User: How can an antibody grip a surface where acidic side chains sit among exposed hydrophobic ones? That is the problem posed by this DUF1797 family protein from Lactobacillales, possibly a single domain of it.

Target: MVDSKLKEIINRLAKTTEAEETNRTRRFARDGEDVCAVTYDPTTGSFTFEDLKRNESYEFDNIDLAAIEVFDIL

Starting antibody Fv: VH: EVQLEESGGGLVTPGGSLRLSCAASGYTIGDRSTSWVRQTPEKRLEWVAFIKRYTDDTSYPDTVKGRFTISRDDAKNTLYLQMSSLQSEDTAMYYCTRLLALIFEYWGRGTTLTVSS VL: QAVVTQESALTTSPGETVTLTCRSSTGAITDGDYANWVQEKPDHLFTGLIGATSYRIAGVPVRFSGSLIGGKAALTITGAQTEDEAIYFCALAELYSAVFGGGTKLTVL

The two are predicted to dock like this:
């Protein structure tokens, strides 16, 4: 249900924080079109959320906030 | 600059109807989820409606469900709260508030509804 | 149905550190309750301060911080200023909904 979808988003974002990860960006689609992307910066510990439709970005210092923003835009 | 401006408040008798408006400037209203929150004469805040960005997904507490409807007009960059079957307990200052990651970020200055005989 | 409880009033002085708390009738508050803090100043001026327990909204002064202390949500003002005199509301959220506390009137003398 709703919790299951949010868990999947969190799990995908958590992978970007692993030390050996080489691709730290995850893209999320609605109706087959990417609507947002989230990039983790290990030097700051922050997630950058990009709204691909509006060319805007936000920085979150917490994976849960980034995941909720992804969940809300989908 | 992001701004929200509520309007449409007034005096209504019990059982009446009224539509509140929330005009947004500095951003496109449909690009963000938005809630209506009211402050009663006792100064308590109560959430009363939510509309999800990009969709018609809405949510309401039981106290107003079936009587209140939130909607959005993208062409006018305006959010609405249609209220019917109004009761004295609905007397309050009504605010629209823009959400970021479901956090109450920006608030309007409110519009007053008074339900009185 | 949770009842969210806050101190009705607190008094502090400029330069002091003050902590406002928020309690849930259903048990200890966790990060999953997505605690928000909102400031109301005179003439119905509402401003979001903190969300998701500790996330400071852009533009909010760094003297405001959010945390969990002893099963309560807490808003701490480090080095209170006279303009911080206001009413502070806590809200606990479930996905698209929220329950607000009764508000704490902070006086700065």
């Amino acid at each position: 249900m709703v919790d299951s979808k949010l868990k999947e988003i969190i799990n995908r974002l958590a992978k970007t924080t692993e030390a050996e990860e080489t691709n730290r960006t995850r893209r999320f689609a609605r109706d087959g079109e990417d609507v947002c992307a989230v990039t983790y910066d290990p030097t700051t510990g922050s997630f950058t959320f990009e709204d691909l439709k509006r060319n805007e970005s936000y920085e979150f210092d917490n994976i849960d906030l980034a995941a909720i923003e992804v969940f809300d835009i989908l | 600059e992001v701004q929200l401006e509520e309007s449409g408040g007034g005096l209504v008798t019990p059982g009446g109807s009224l539509r509140l408006s929330c005009a947004a400037s500095g951003y496109t209203i449909g690009d963000r989820s938005t809630s209506w929150v009211r402050q009663t004469p006792e100064k308590r805040l109560e959430w009363v409606a939510f509309i999800k960005r990009y969709t018609d997904d809405t949510s309401y507490p039981d106290t107003v469900k079936g009587r209140f409807t939130i909607s959005r007009d993208d062409a006018k960059n305006t959010l609405y709260l249609q209220m019917s079957s109004l009761q004295s307990e609905d007397t309050a200052m009504y605010y629209c508030t823009r959400l970021l990651a479901l956090i109450f970020e920006y608030w309007g200055r409110g519009t007053t509804l008074t339900v009185s005989s | 149905q949770a009842v969210v409880t806050q101190e009705s009033a607190l008094t502090t002085s400029p330069g002091e550190t003050v902590t406002l708390t928020c309690r849930s009738s259903t048990g200890a508050i966790t990060d999953g309750d997505y605690a928000n803090w909102v400031q109301e100043k005179p003439d119905h001026l509402f401003t979001g301060l903190i969300g998701a327990t500790s996330y400071r909204i852009a533009g909010v002064p760094v003297r405001f911080s959010g945390s969990l202390i002893g099963g309560k949500a807490a808003l701490t003002i480090t080095g209170a200023q006279t303009e911080d005199e206001a009413i502070y509301f806590c809200a606990l959220a479930e996905l698209y909904s929220a329950v607000f506390g009764g508000g704490t009137k902070l006086t700065v003398l």

Reply: Burying hydrophobic groups is favorable, but covered charges need partners. The site spans strand residues such as Y58 and F60 and helical ones such as L65, E69 and D72. H: and L: mark the heavy and light chains, target residues have no prefix, and numbering is sequential along each chain. All structures and outcomes here are predictions, and experiments might disagree.

User: The starting design is our reference. H:D31 forms a salt bridge with R54, and H:S33 hydrogen-bonds to D72. What do H:D31K and H:S33N do?

Reply: The mutant ranks worse, with no reliable pose. Lysine may be repelled by R54, though the two effects can't be separated.

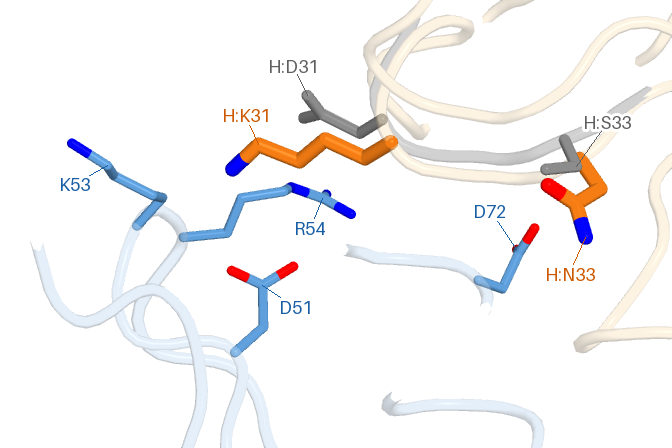
H:D31K and H:S33N overlaid on the reference pose near R54 and D72, with old side chains gray, new ones orange and target residues blue. In every panel, a dashed line is a polar contact in that particular model; a bond that most other predictions lack is treated as absent in the text.

User: H:R53 pairs with D51, E69 and D72, H:Y54 touches R30, D51 and I73, and H:L100 lies against Y58 and F60. What about H:R53W, H:Y54E and H:L100V?

Reply: They are expected to hurt greatly, and the placement is uncertain. Removing a cation and adding an anion beside clustered carboxylates is a plausible cause.

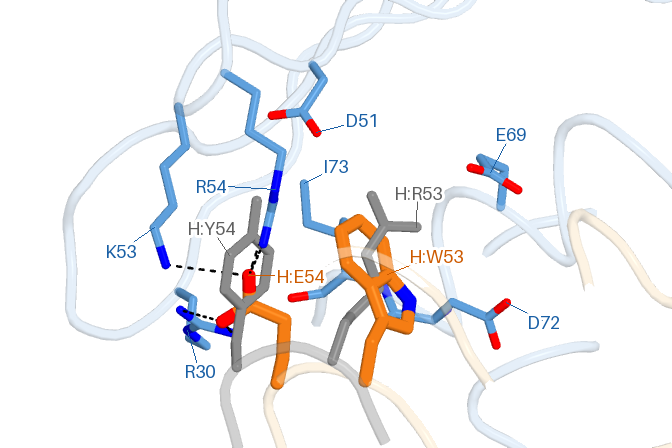
H:R53W and H:Y54E near D51, E69 and D72.

User: Suppose H:D31F, H:A101S and L:Y55Q come together. The aspartate pairs with R54, the alanine meets F60 and E69, and the tyrosine covers F60 and L65.

Reply: The modelled interface improves, making this the reference. H:F31 rests against R54, H:S101 adds a hydrogen bond to the L65 backbone, and L:Q55 bonds to the backbone of E59 and D61. Satisfying backbone groups may help, but no single mutation can take the credit.

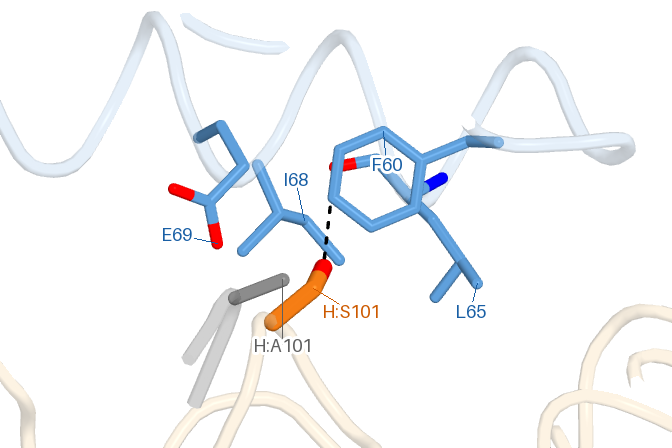
H:A101S among F60, L65, I68 and E69.

User: What if H:F31D and L:Q55N change those R54 and backbone contacts, while H:I103Y replaces an isoleucine touching L65?

Reply: That ranks lower. The R54 salt bridge returns and H:Y103 reaches F60 as well as L65, but L:N55 bonds only to D61. Asparagine may be too short to reproduce glutamine's backbone bonds.

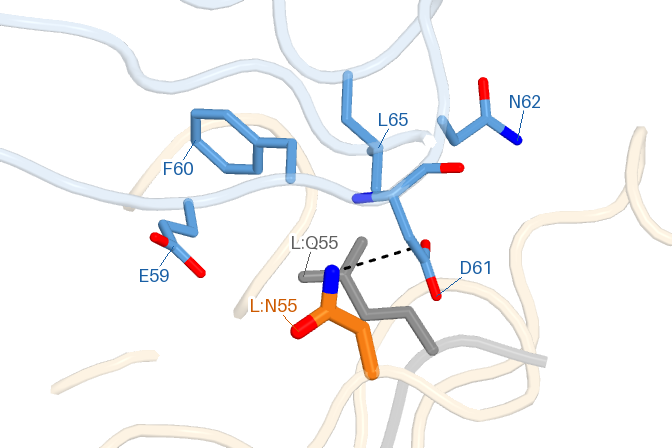
L:Q55N beside E59, F60 and D61.

User: And H:F31D, again opposite R54, with L:L95I, where leucine contacts I68 and F71?

Reply: The ranking is essentially unchanged, so the reference stays. H:D31 regains its salt bridge, while L:I95 keeps I68 but loses F71. Either both mutations matter little or their effects cancel.

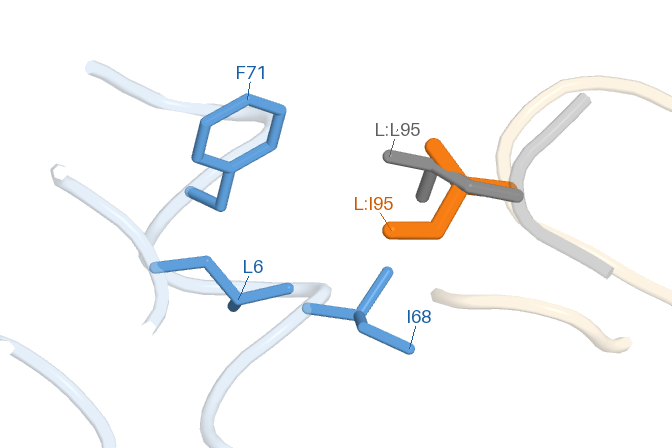
L:L95I near I68 and F71.

User: H:R32 contacts Y58 and pairs with E69, and L:Y34 hydrogen-bonds to D64. How do H:R32Y and L:Y34F fare alongside H:F31D at R54?

Reply: They are predicted to weaken binding. H:D31 pairs with R54, H:Y32 bonds to E56 and Y58, and L:F34 lies against D64 and L65. The E69 salt bridge and the hydroxyl's bond to D64 are gone, and either loss could matter.

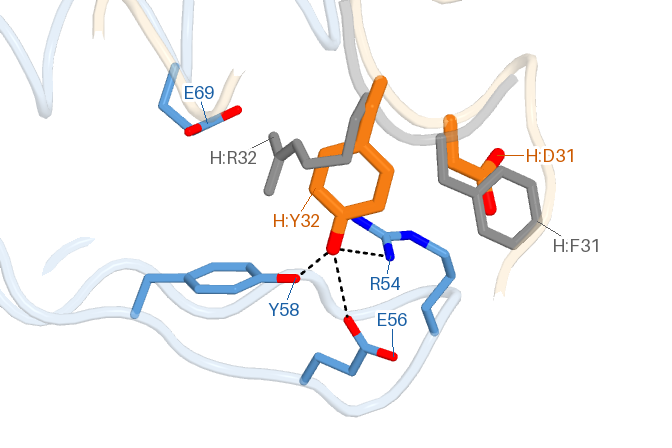
H:R32Y and H:F31D near R54, E56, Y58 and E69.

User: H:S33 now only grazes D72, and L:A52 sits against L65. What happens with H:S33A and L:A52Q?

Reply: The mutant ranks far worse and has no dependable pose. Since the serine makes so little contact, glutamine crowding L65 is the likelier explanation.

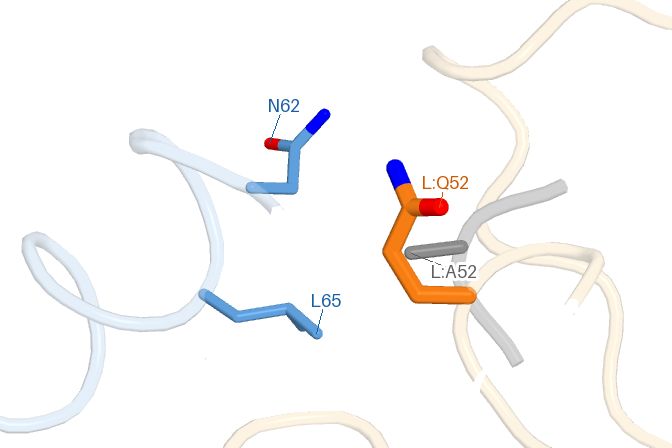
L:A52Q beside N62 and L65.

User: Consider H:F31S, H:R53K and L:A52F, whose present residues meet R54, the E69 and D72 carboxylates, and L65, respectively.

Reply: The modelled interface deteriorates sharply, leaving the new contacts unclear. Lysine keeps the charge but lacks arginine's broad hydrogen-bonding head, and phenylalanine may not fit beside L65.

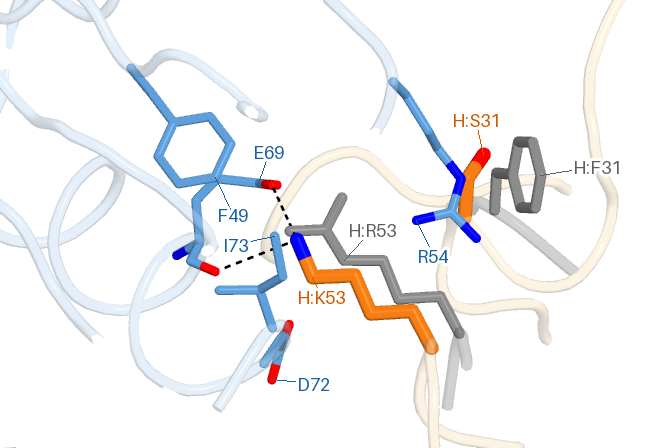
H:R53K and H:F31S near R54, E69 and D72.

User: How about H:F31Y at R54, L:Q55I at the E59 and D61 backbone, and L:L95V at I68 and F71?

Reply: This ranks much lower, without a trustworthy pose. Isoleucine's side chain cannot hydrogen-bond, which may explain part of the drop.

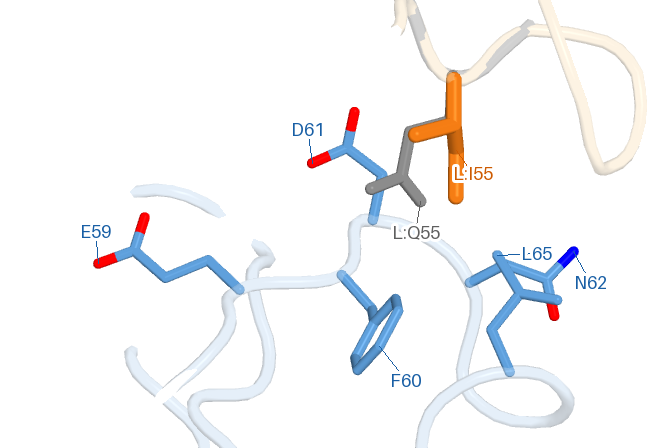
L:Q55I overlaid on the reference pose beside E59, F60 and D61.

User: H:Y54 bonds to D51 and touches R54, D72 and I73. What does H:Y54V do alone?

Reply: It is expected to help, and becomes the reference. Valine keeps contact with R54 and I73 but gives up the D51 bond, while H:K52 gains a salt bridge to D72. The smaller side chain may let the loop settle against the helix.

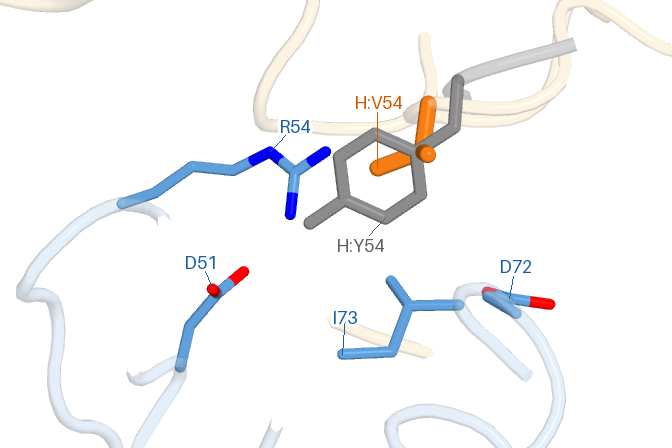
H:Y54V among D51, R54, D72 and I73.

User: H:R53 pairs with D51, E69 and D72 and bonds to the E69 backbone. What about H:R53N?

Reply: It is predicted to weaken binding greatly. Asparagine merely touches D72, and the neighboring H:K52 salt bridge disappears too. This single mutation suggests that the acidic cluster needs a long, positively charged partner here.

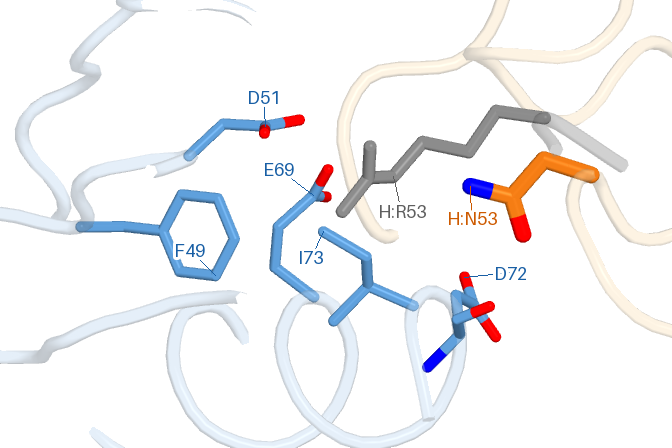
H:R53N facing D51, E69 and D72.

User: H:K52 pairs with D72, and L:L95 currently touches I68. How do H:K52R and L:L95M compare?

Reply: The pair ranks higher and is carried forward as the reference. H:R52 keeps the salt bridge and lies against F71 and D72, while L:M95 shifts to F71. Better coverage of that ring may be the reason, through either residue or both.

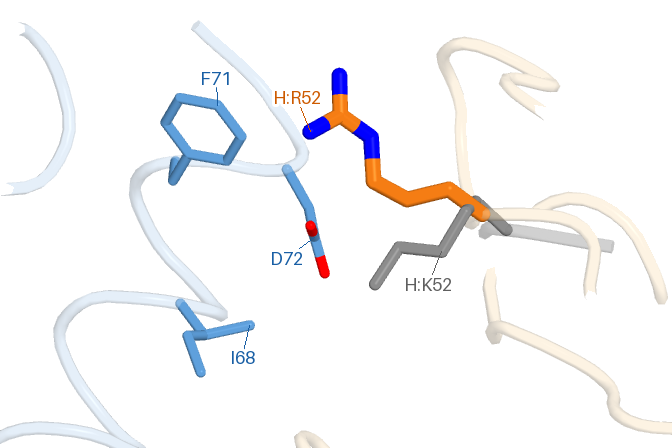
H:K52R beside I68, F71 and D72.

User: L:Q55 still bonds to the E59 and D61 backbone and rests on F60. What does L:Q55H do?

Reply: It ranks worse. Histidine only brushes E59 and D61, and H:R53 loses its salt bridge to D72. Like asparagine, the ring probably cannot place its polar atoms where glutamine does.

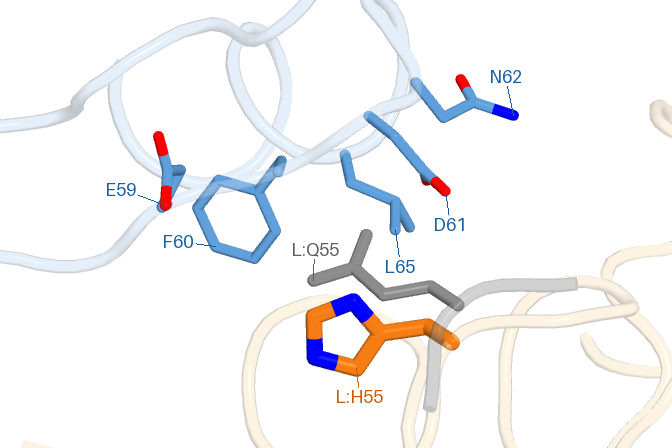
L:Q55H near E59, F60 and D61.

User: H:L100 covers Y58 and F60, H:L102 covers L65 and I68, and L:A52 touches L65. What follows from H:L100F, H:L102Y and L:A52N?

Reply: They are expected to hurt badly, and no convincing pose emerges. Each adds bulk, so the hydrophobic center may be overfilled.

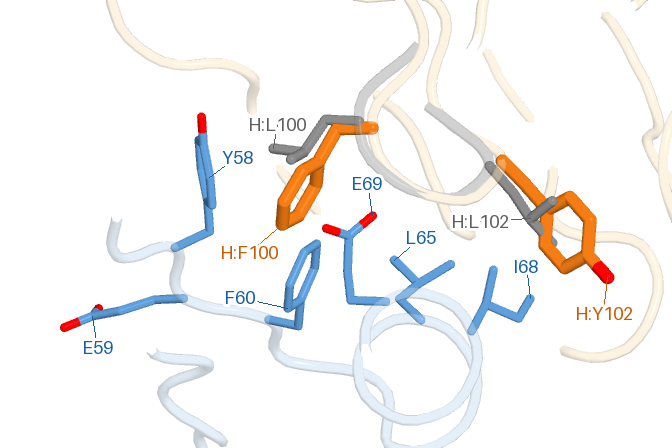
H:L100F and H:L102Y overlaid on the reference pose near Y58, F60, L65 and I68.

User: With H:F31 on R54, H:R32 paired to E69 and L:M95 on F71, how do H:F31D, H:R32Y and L:M95I fare?

Reply: The mutant ranks far lower. H:D31 pairs with R54 and H:Y32 bonds to Y58, but L:I95 scarcely reaches I68. Losing the E69 salt bridge and the F71 contact probably outweighs those gains.

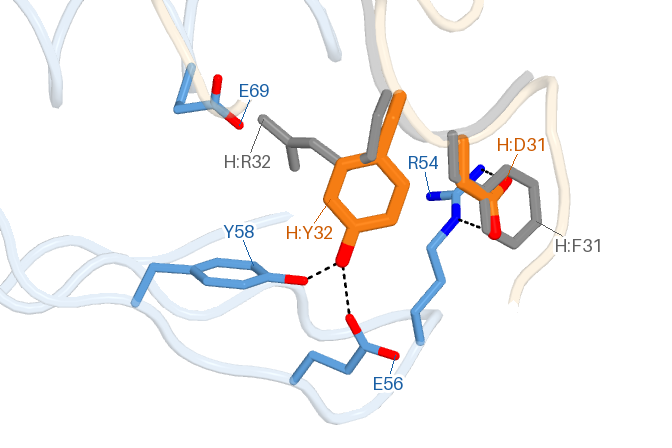
H:R32Y and H:F31D beside R54, Y58 and E69.

User: H:T55 grazes D72, and L:Y34 bonds to D64. What about H:T55L and L:Y34L?

Reply: The modelled interface deteriorates greatly, despite some new contacts elsewhere. H:L55 makes only glancing contacts, L:L34 moves to L65, and H:L102 loses L65. As with phenylalanine at L:34, the missing hydroxyl may deprive D64 of a partner.

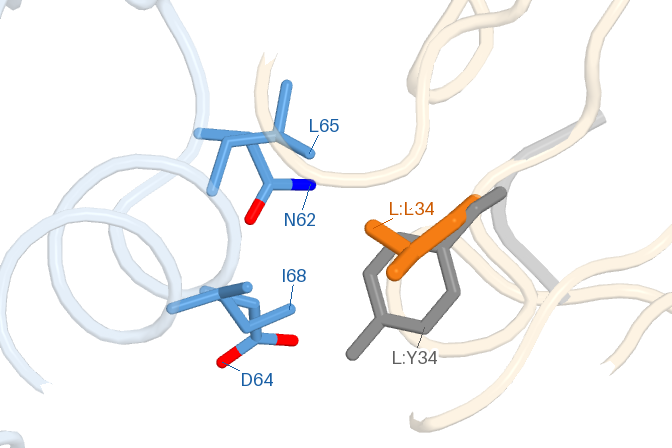
L:Y34L near D64, L65 and I68.

User: H:R52 engages F71 and D72, and H:R53 engages E69 and D72. What do H:R52N and H:R53Q do?

Reply: They rank far worse, with the pose unresolved. Neutral amides cannot replace the salt bridges, which agrees with H:R53N.

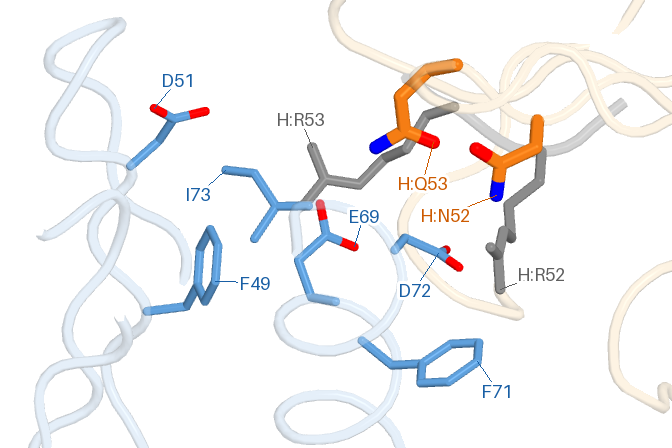
H:R52N and H:R53Q near E69, F71 and D72.

User: Which design comes out best, and what does this target want?

Reply: The best carries H:D31F, H:K52R, H:Y54V, H:A101S, L:Y55Q and L:L95M. It ranks far above the start, and its predicted interface is moderately confident.

Final design: VH: EVQLEESGGGLVTPGGSLRLSCAASGYTIGFRSTSWVRQTPEKRLEWVAFIRRVTDDTSYPDTVKGRFTISRDDAKNTLYLQMSSLQSEDTAMYYCTRLLSLIFEYWGRGTTLTVSS VL: QAVVTQESALTTSPGETVTLTCRSSTGAITDGDYANWVQEKPDHLFTGLIGATSQRIAGVPVRFSGSLIGGKAALTITGAQTEDEAIYFCALAEMYSAVFGGGTKLTVL

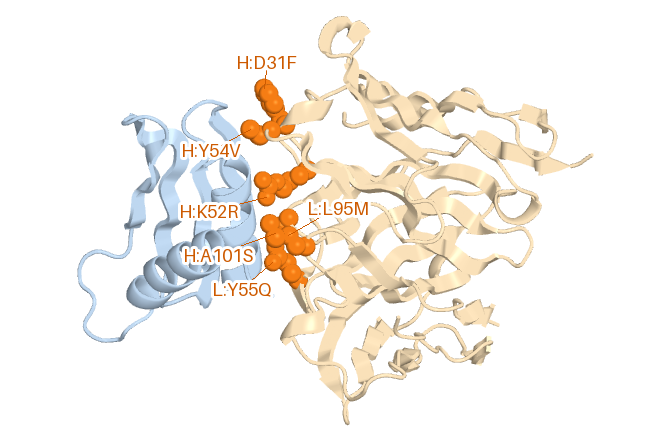
The whole final complex, with the target pale blue, the binder pale orange and side chains that differ from the start as orange spheres.

The predictions favor arginines facing E69 and D72, most clearly at H:53, with support from H:32 and H:52. They also favor compact valine over tyrosine at H:54, beside I73, and glutamine at L:55 to reach the backbone of E59 and D61.

Evidence elsewhere comes from combined mutations and is less certain. H:L100, H:L102, H:I103 and the small L:A52 cover the patch formed by Y58, F60, L65 and I68. Around it, H:S101 bonds to the helix backbone, L:Y34 offers D64 a hydroxyl, and L:M95 reaches F71. H:31 appears to accept either phenylalanine or aspartate against R54.

The predictions argue against removing positive charge near the acidic cluster, adding bulk around L65, or giving up the hydrogen bonds at L:34 and L:55.